# Designing a minibinder for a Corallincola STAS/SEC14 domain protein

The target, a STAS/SEC14 domain-containing protein from Corallincola: MEQHGEYSIQCQGRILLVDAKGPWNEELIVSYKADMLAVIRELSPNPWACIIIVHGTGLMTPEAEKEMASLVKMRKALGLTSTAMVTGDTAVKSIVRAQFERVYCGAGINYCFCDTQAQAYEWLASIGFERERVS

The starting minibinder: SKANLRKNIKGLKEVKADSKKDIVKYKKALPKYKAKLARLKKEGASKEAIDETQNKVKRIIRRIGSNKEDLAEAILFIKIYKKELAQ

Here is the predicted structure of the unmutated complex.
């Protein structure tokens, strides 16, 4: 059985929880982009926030960083204001955080690098984004 | 709110303009690097020089595709938001 990536996308009121594990083939990337767009369409144009759970290192090539920067600028134009990134405890943690800091600063959104998912929710609550329980 | 719609339409117009500009930029650059690649191969240049130029061509093609996607999405959401704003 071949090892491949997966993702989950959960909308919790105005918070979009994204849990993504690589590596991805092209078919998975297409599916992910379509699913994200569908959920963003329900959240936009009003402000929303994102929690990104990073599995593995999250390390990007220079090309991937450029693609991520373009993606985040588009999401800001669709109402994204704030992203909390939950990073793993890896040797490259500071490098990955610097890469994403460039992306988030370049797009002009608020961001916080967190060690736990609980910390991400706490930070988002402190800036006005309360999670909602799906019933 | 209508204020959020107007703000987002403004941002989307900026994405649209930037995407169009970058498509033109990369389409203009692409023939130059394709010609350089062909010349390096004809001259029997090192594998490293050929691979570096081929990777540059690939990166330019990817940037064109990505900007076309951003352009299409920006156009779509501008249309959606303008319709909502008129309601």
């Amino acid at each position: 059985m071949e090892q491949h990536g997966e993702y989950s996308i959960q909308c919790q009121g105005r918070i979009l929880l994204v849990d993504a594990k690589g590596p991805w083939n092209e078919e998975l990337i297409v599916s992910y982009k379509a699913d994200m767009l569908a959920v963003i369409r329900e959240l936009s144009p009003n402000p929303w926030a994102c929690i990104i759970i990073v599995h593995g290192t999250g390390l990007m090539t220079p090309e991937a960083e450029k693609e991520m920067a373009s993606l985040v600028k588009m999401r800001k134009a669709l109402g994204l204001t704030s992203t909390a990134m939950v990073t793993g405890d890896t040797a490259v943690k500071s490098i990955v955080r610097a890469q994403f800091e460039r992306v988030y600063c370049g797009a002009g959104i608020n961001y916080c690098f967190c060690d736990t998912q609980a910390q991400a929710y706490e930070w988002l609550a402190s800036i006005g984004f309360e999670r909602e329980r799906v019933s | 709110s209508k204020a959020n719609l107007r703000k987002n339409i403004k941002g989307l117009k900026e994405v649209k303009a930037d995407s169009k500009k970058d498509i033109v930029k990369y389409k203009k650059a692409l023939p130059k690097y394709k010609a350089k690649l062909a010349r390096l191969k004809k001259e029997g240049a090192s594998k490293e020089a050929i691979d570096e130029t081929q990777n540059k061509v690939k990166r330019i093609i990817r940037r064109i595709g990505s900007n076309k996607e951003d352009l299409a999405e920006a156009i779509l959401f501008i249309k959606i938001y303008k319709k909502e704003l008129a309601q």

Every structure and every change in binding described here is computed, and none has been checked by experiment.

## Contacts along helix 2

Is R63Q with E84Y an upgrade? No, it is a predicted downgrade. On the binder's second helix, R63 forms a salt bridge with the target's E67, which neutral glutamine only grazes. Y84 finds no lasting partner, so neither mutation offers anything in return.

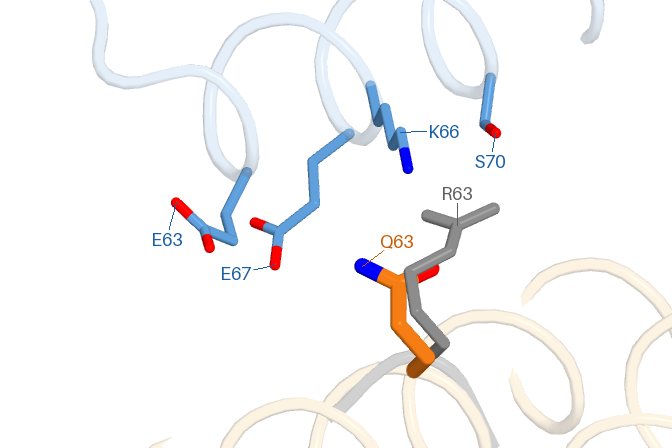
R63Q near the target's E63, K66 and E67, with the old side chain gray, the new one orange and target residues blue. Throughout, dashed lines are the polar contacts of just the one model drawn; the description keeps to bonds found in a majority of the models.

Does binding get better or worse with F77L and Y81L? Worse, most likely. The binder's F77 rests against the target's L37, R41 and L78, while Y81 hydrogen-bonds to S44 and touches P45 and L78. The leucines reach only L78, which suggests that this patch needs larger side chains.

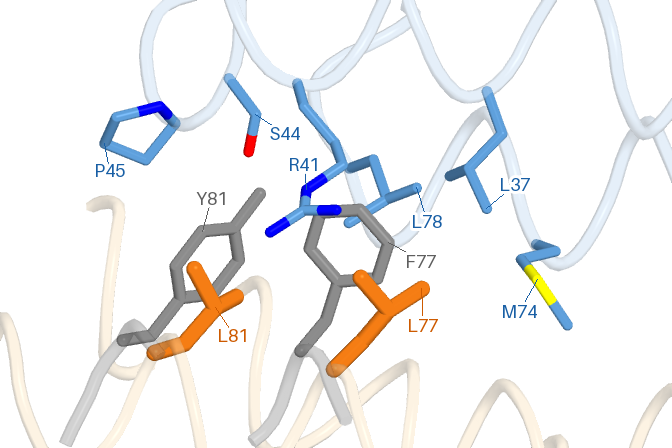
F77L and Y81L beside the target's L37, R41, S44, P45 and L78.

## Helix 1 and the target's P45 loop and M74

Does a candidate with N8M and V15S hold on as well as before? No, its predicted grip is far weaker. On helix 1, methionine still touches the target's P45 but gives up asparagine's backbone hydrogen bond there and its contact with A77. Small, polar S15 largely loses valine's hydrophobic contact with the target's M74, and the binder's R63 salt bridge disappears too.

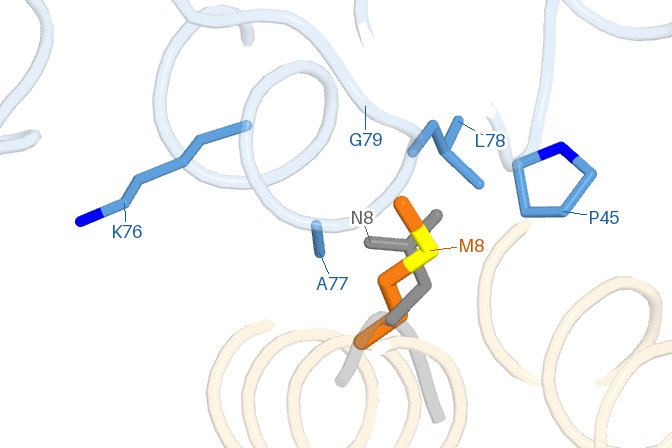
N8M beside the target's P45, A77 and L78.

Would skipping V15L with E73I mean missing a better binder? No, predicted binding is about the same. L15 reaches the target's K73 as well as M74, and the binder's I73 settles against L37 and M74. The extra hydrophobic contact brings no clear benefit, so the starting sequence remains the working design.

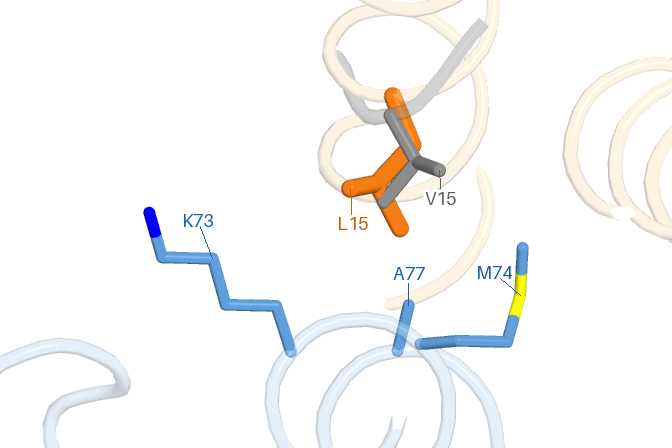
V15L near the target's K73, M74 and A77.

Is L5P with I80V an improvement? No, the prediction is a large step down. Position 5 loses the target's P45, and V80 loses a faint contact with R41. The binder's first residues rearrange and its N8 sheds its hydrogen bond, plausibly because proline, lacking a backbone NH, disturbs helix 1.

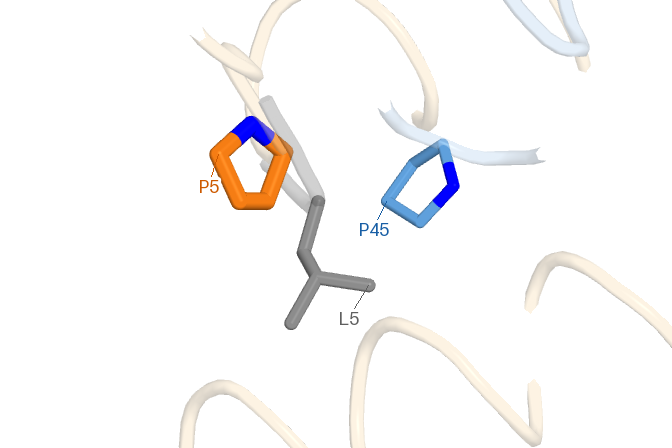
L5P beside the target's P45.

Which way does binding move with N4M and A74Y? Sharply down, most likely. The binder's N4 hydrogen-bonds to the target's N46 and lies against P45, whereas methionine merely leans on N46 and P47. Bulky Y74 meets the target's M74 while the binder's V15 loses it, so crowding may contribute.

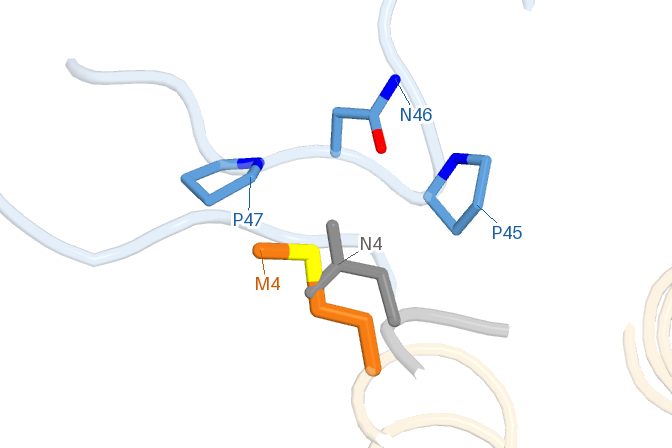
N4M near the target's P45, N46 and P47.

Is the target held as firmly with N4Q and D70M? Yes, about as firmly, by prediction. The longer glutamine loses the hydrogen bond to the target's N46, and the binder's S66 loses its own to E67. M70 nestles against the target's S70 and M74, perhaps offsetting those losses. The working design stays unchanged.

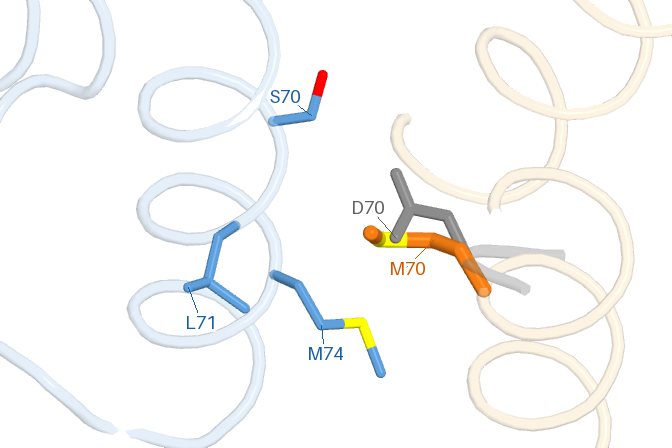
D70M beside the target's S70, L71 and M74.

## The acidic patch at the target's E63 and E67

Would passing over R59A with I80E cost us a better binder? Yes, it is predicted to bind better and becomes the working design. Alanine gives up a salt bridge to the target's E63 but still touches it, while the binder's R63 and D70 gain packing against E67 and M74. E80 has no consistent contact here, though its charge may suit the target's nearby R41. The contacts don't settle which mutation helps.

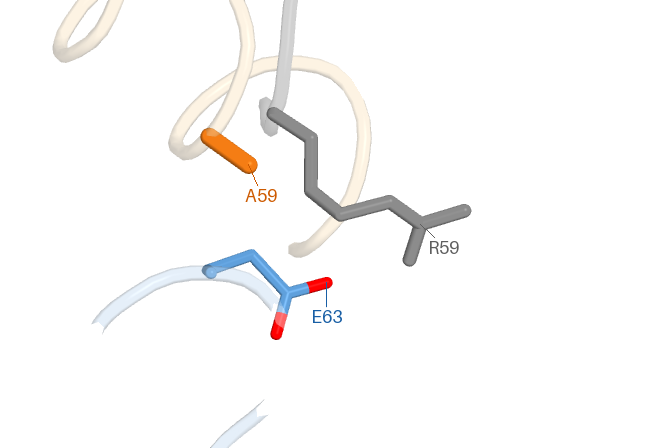
R59A beside the target's E63.

Are R63M and E73K a step up? No, a predicted step down. Methionine keeps contact with the target's K66 and E67 but loses the salt bridge, and the binder's R62 forms one instead. The new lysine slips off the target's L37, and its positive charge may be unwelcome near R41.

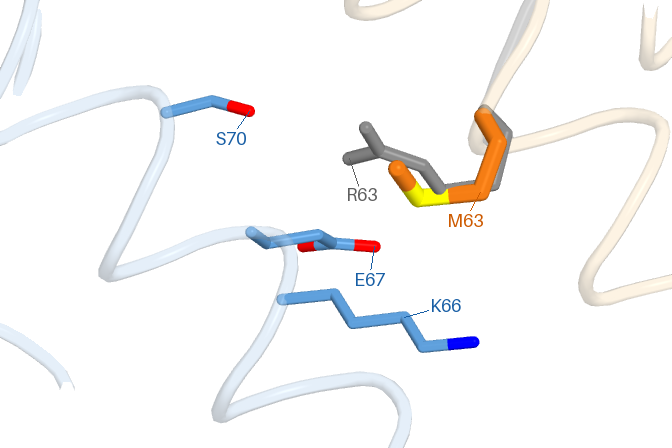
R63M near the target's K66, E67 and S70.

Does binding rise or fall with R63Y and L76I? Most likely neither. Tyrosine lies against the target's K66 and E67, the binder's R62 again takes over the salt bridge, and I76 loses only a marginal contact with R41. Position 63 apparently needs no charge, but this candidate is not carried forward.

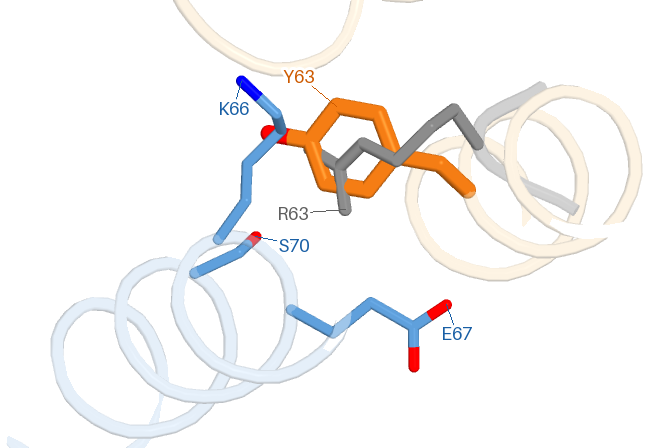
R63Y near the target's K66, E67 and S70.

Does the binder hold on as well with L5I and R63L? Yes, and even better in the prediction, so both join the working design. I5 keeps the contact with the target's P45, which the binder's N4 now touches too. L63 trades the salt bridge for packing across the target's E63, K66 and E67. These charged side chains have nonpolar stems that leucine may fit well, though either mutation could supply the gain.

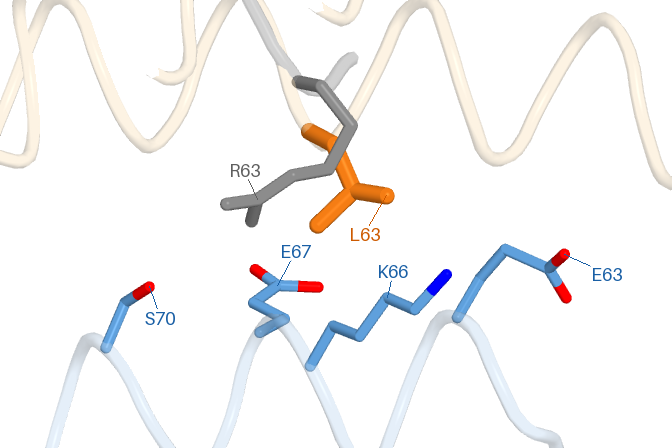
R63L among the target's E63, K66, E67 and S70.

## The target's P45 loop and nearby helices

Would leaving out N8I with N67Y forfeit a stronger binder? No, computed binding stays about level, and the working design stands. Isoleucine keeps contact with the target's P45, A77 and L78 but cannot make asparagine's hydrogen bond. The binder's Y67 presses against the target's S70, which also gains a hydrogen bond from D70, so gains and losses may cancel.

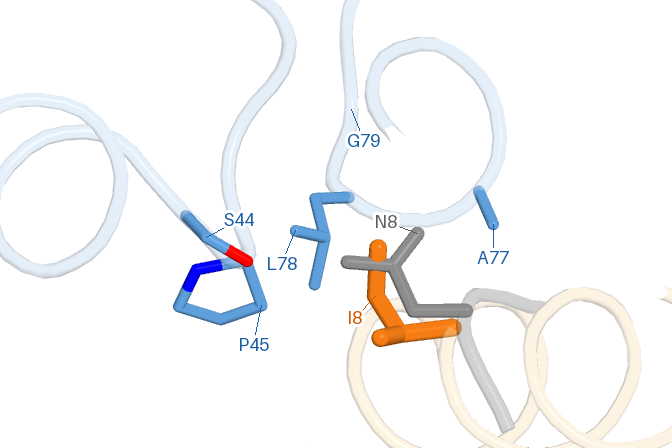
N8I near the target's P45, A77 and L78.

Is N4E with E80I an upgrade? No, it is a large predicted downgrade. E4 leaves the target's P45 and N46 for P47, losing the hydrogen bond. The binder's E80 forms a salt bridge with the target's R41 in the current model, which isoleucine cannot reproduce. Either loss could matter.

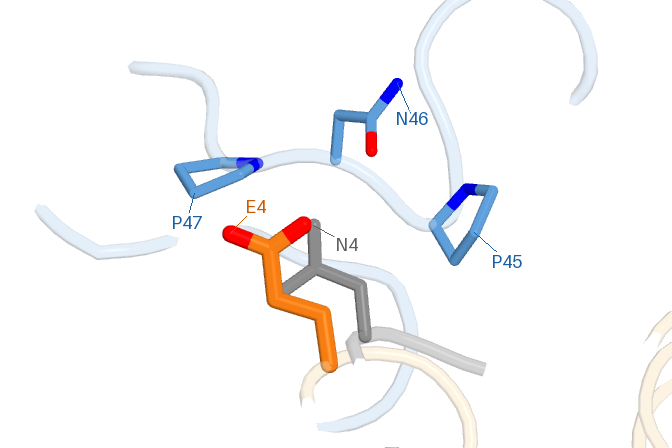
N4E beside the target's P45, N46 and P47.

## The charged face around the target's E26 and E67

Do R62N and L63H strengthen or weaken binding? They most likely weaken it. The binder's R62 touches the target's I29 and makes a salt bridge with E67, both lost with the shorter, neutral asparagine. H63 retains leucine's partners and adds a hydrogen bond to E67, as does the binder's S66, but these seem insufficient compensation.

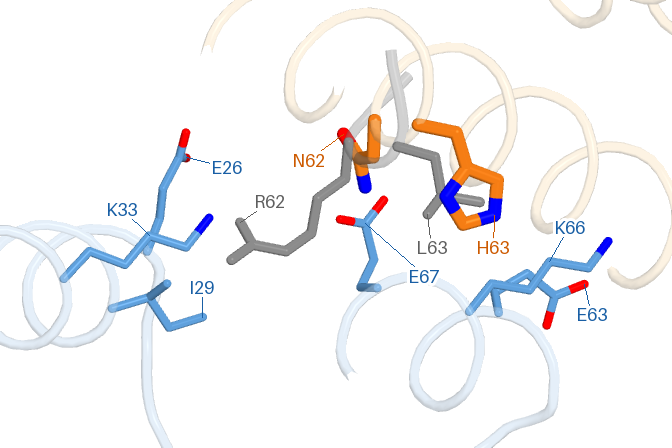
R62N and L63H near the target's I29, K33, E63, K66 and E67.

Does the grip hold up with N8S and G65A? Yes, it is predicted to tighten, making this the working design. Serine touches less of the target but moves the backbone hydrogen bond from P45 to A77. A65 only brushes the target's E26, yet the binder's R62 gains a salt bridge there and S66 gains a hydrogen bond to K33. Alanine favors helices more than glycine does, so it may steady this stretch.

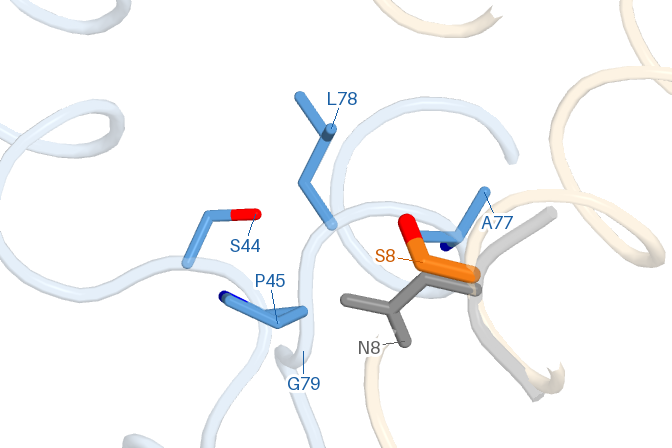
N8S near the target's P45, A77 and L78.

Would discarding S8N with V15I lose us a better binder? No, predicted binding declines. Asparagine returns the hydrogen bond to the target's P45, I15 touches M74 as valine does, and the binder's S66 loses its bond to K33. This fits a preference for serine at position 8, although V15I may share the blame.

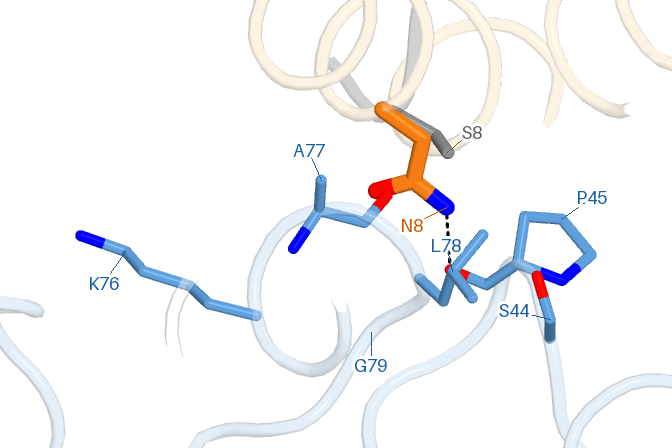
S8N near the target's P45, A77 and L78.

## What this target wants from a binder

The best design carries L5I, N8S, R59A, R63L, G65A and I80E, and is predicted to bind far better than the start, with a confidently modelled interface: SKANIRKSIKGLKEVKADSKKDIVKYKKALPKYKAKLARLKKEGASKEAIDETQNKVKAIIRLIASNKEDLAEAILFIKEYKKELAQ

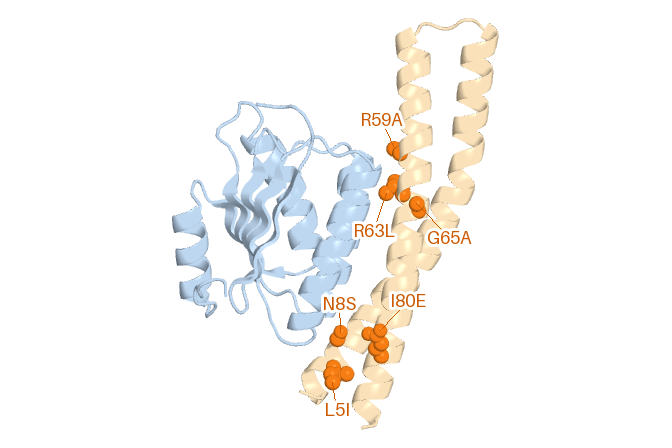
The final complex, with the target pale blue, the binder pale orange and side chains that differ from the start as orange spheres.

Because the mutations come in pairs, preferences at single positions are inferences. On helix 1, the predictions favor asparagine at 4 to hydrogen-bond with the target's N46, and serine at 8 to reach the backbone of A77. Aliphatic I5, L12 and V15 cover the target's P45, A77, L78 and M74.

On helix 2, they favor aromatic F77 and Y81 against the target's L37, R41, L78 and the S44–P45 loop. Compact, nonpolar A59 and L63 suit the target's E63–E67 stretch, with R62 supplying salt bridges to E26 and E67, and alanine nearby at 65. Acidic E69, D70 and E73 complement the target's K33 and R41. Glutamate also looks preferable at 80, though its salt bridge comes and goes between models.

The predictions argue against proline at 5, methionine or glutamate at 4, shrinking the aromatic pair, serine at 15, lysine at 73 and removing the charge at 62. Added bulk alone is no reliable route to stronger predicted binding.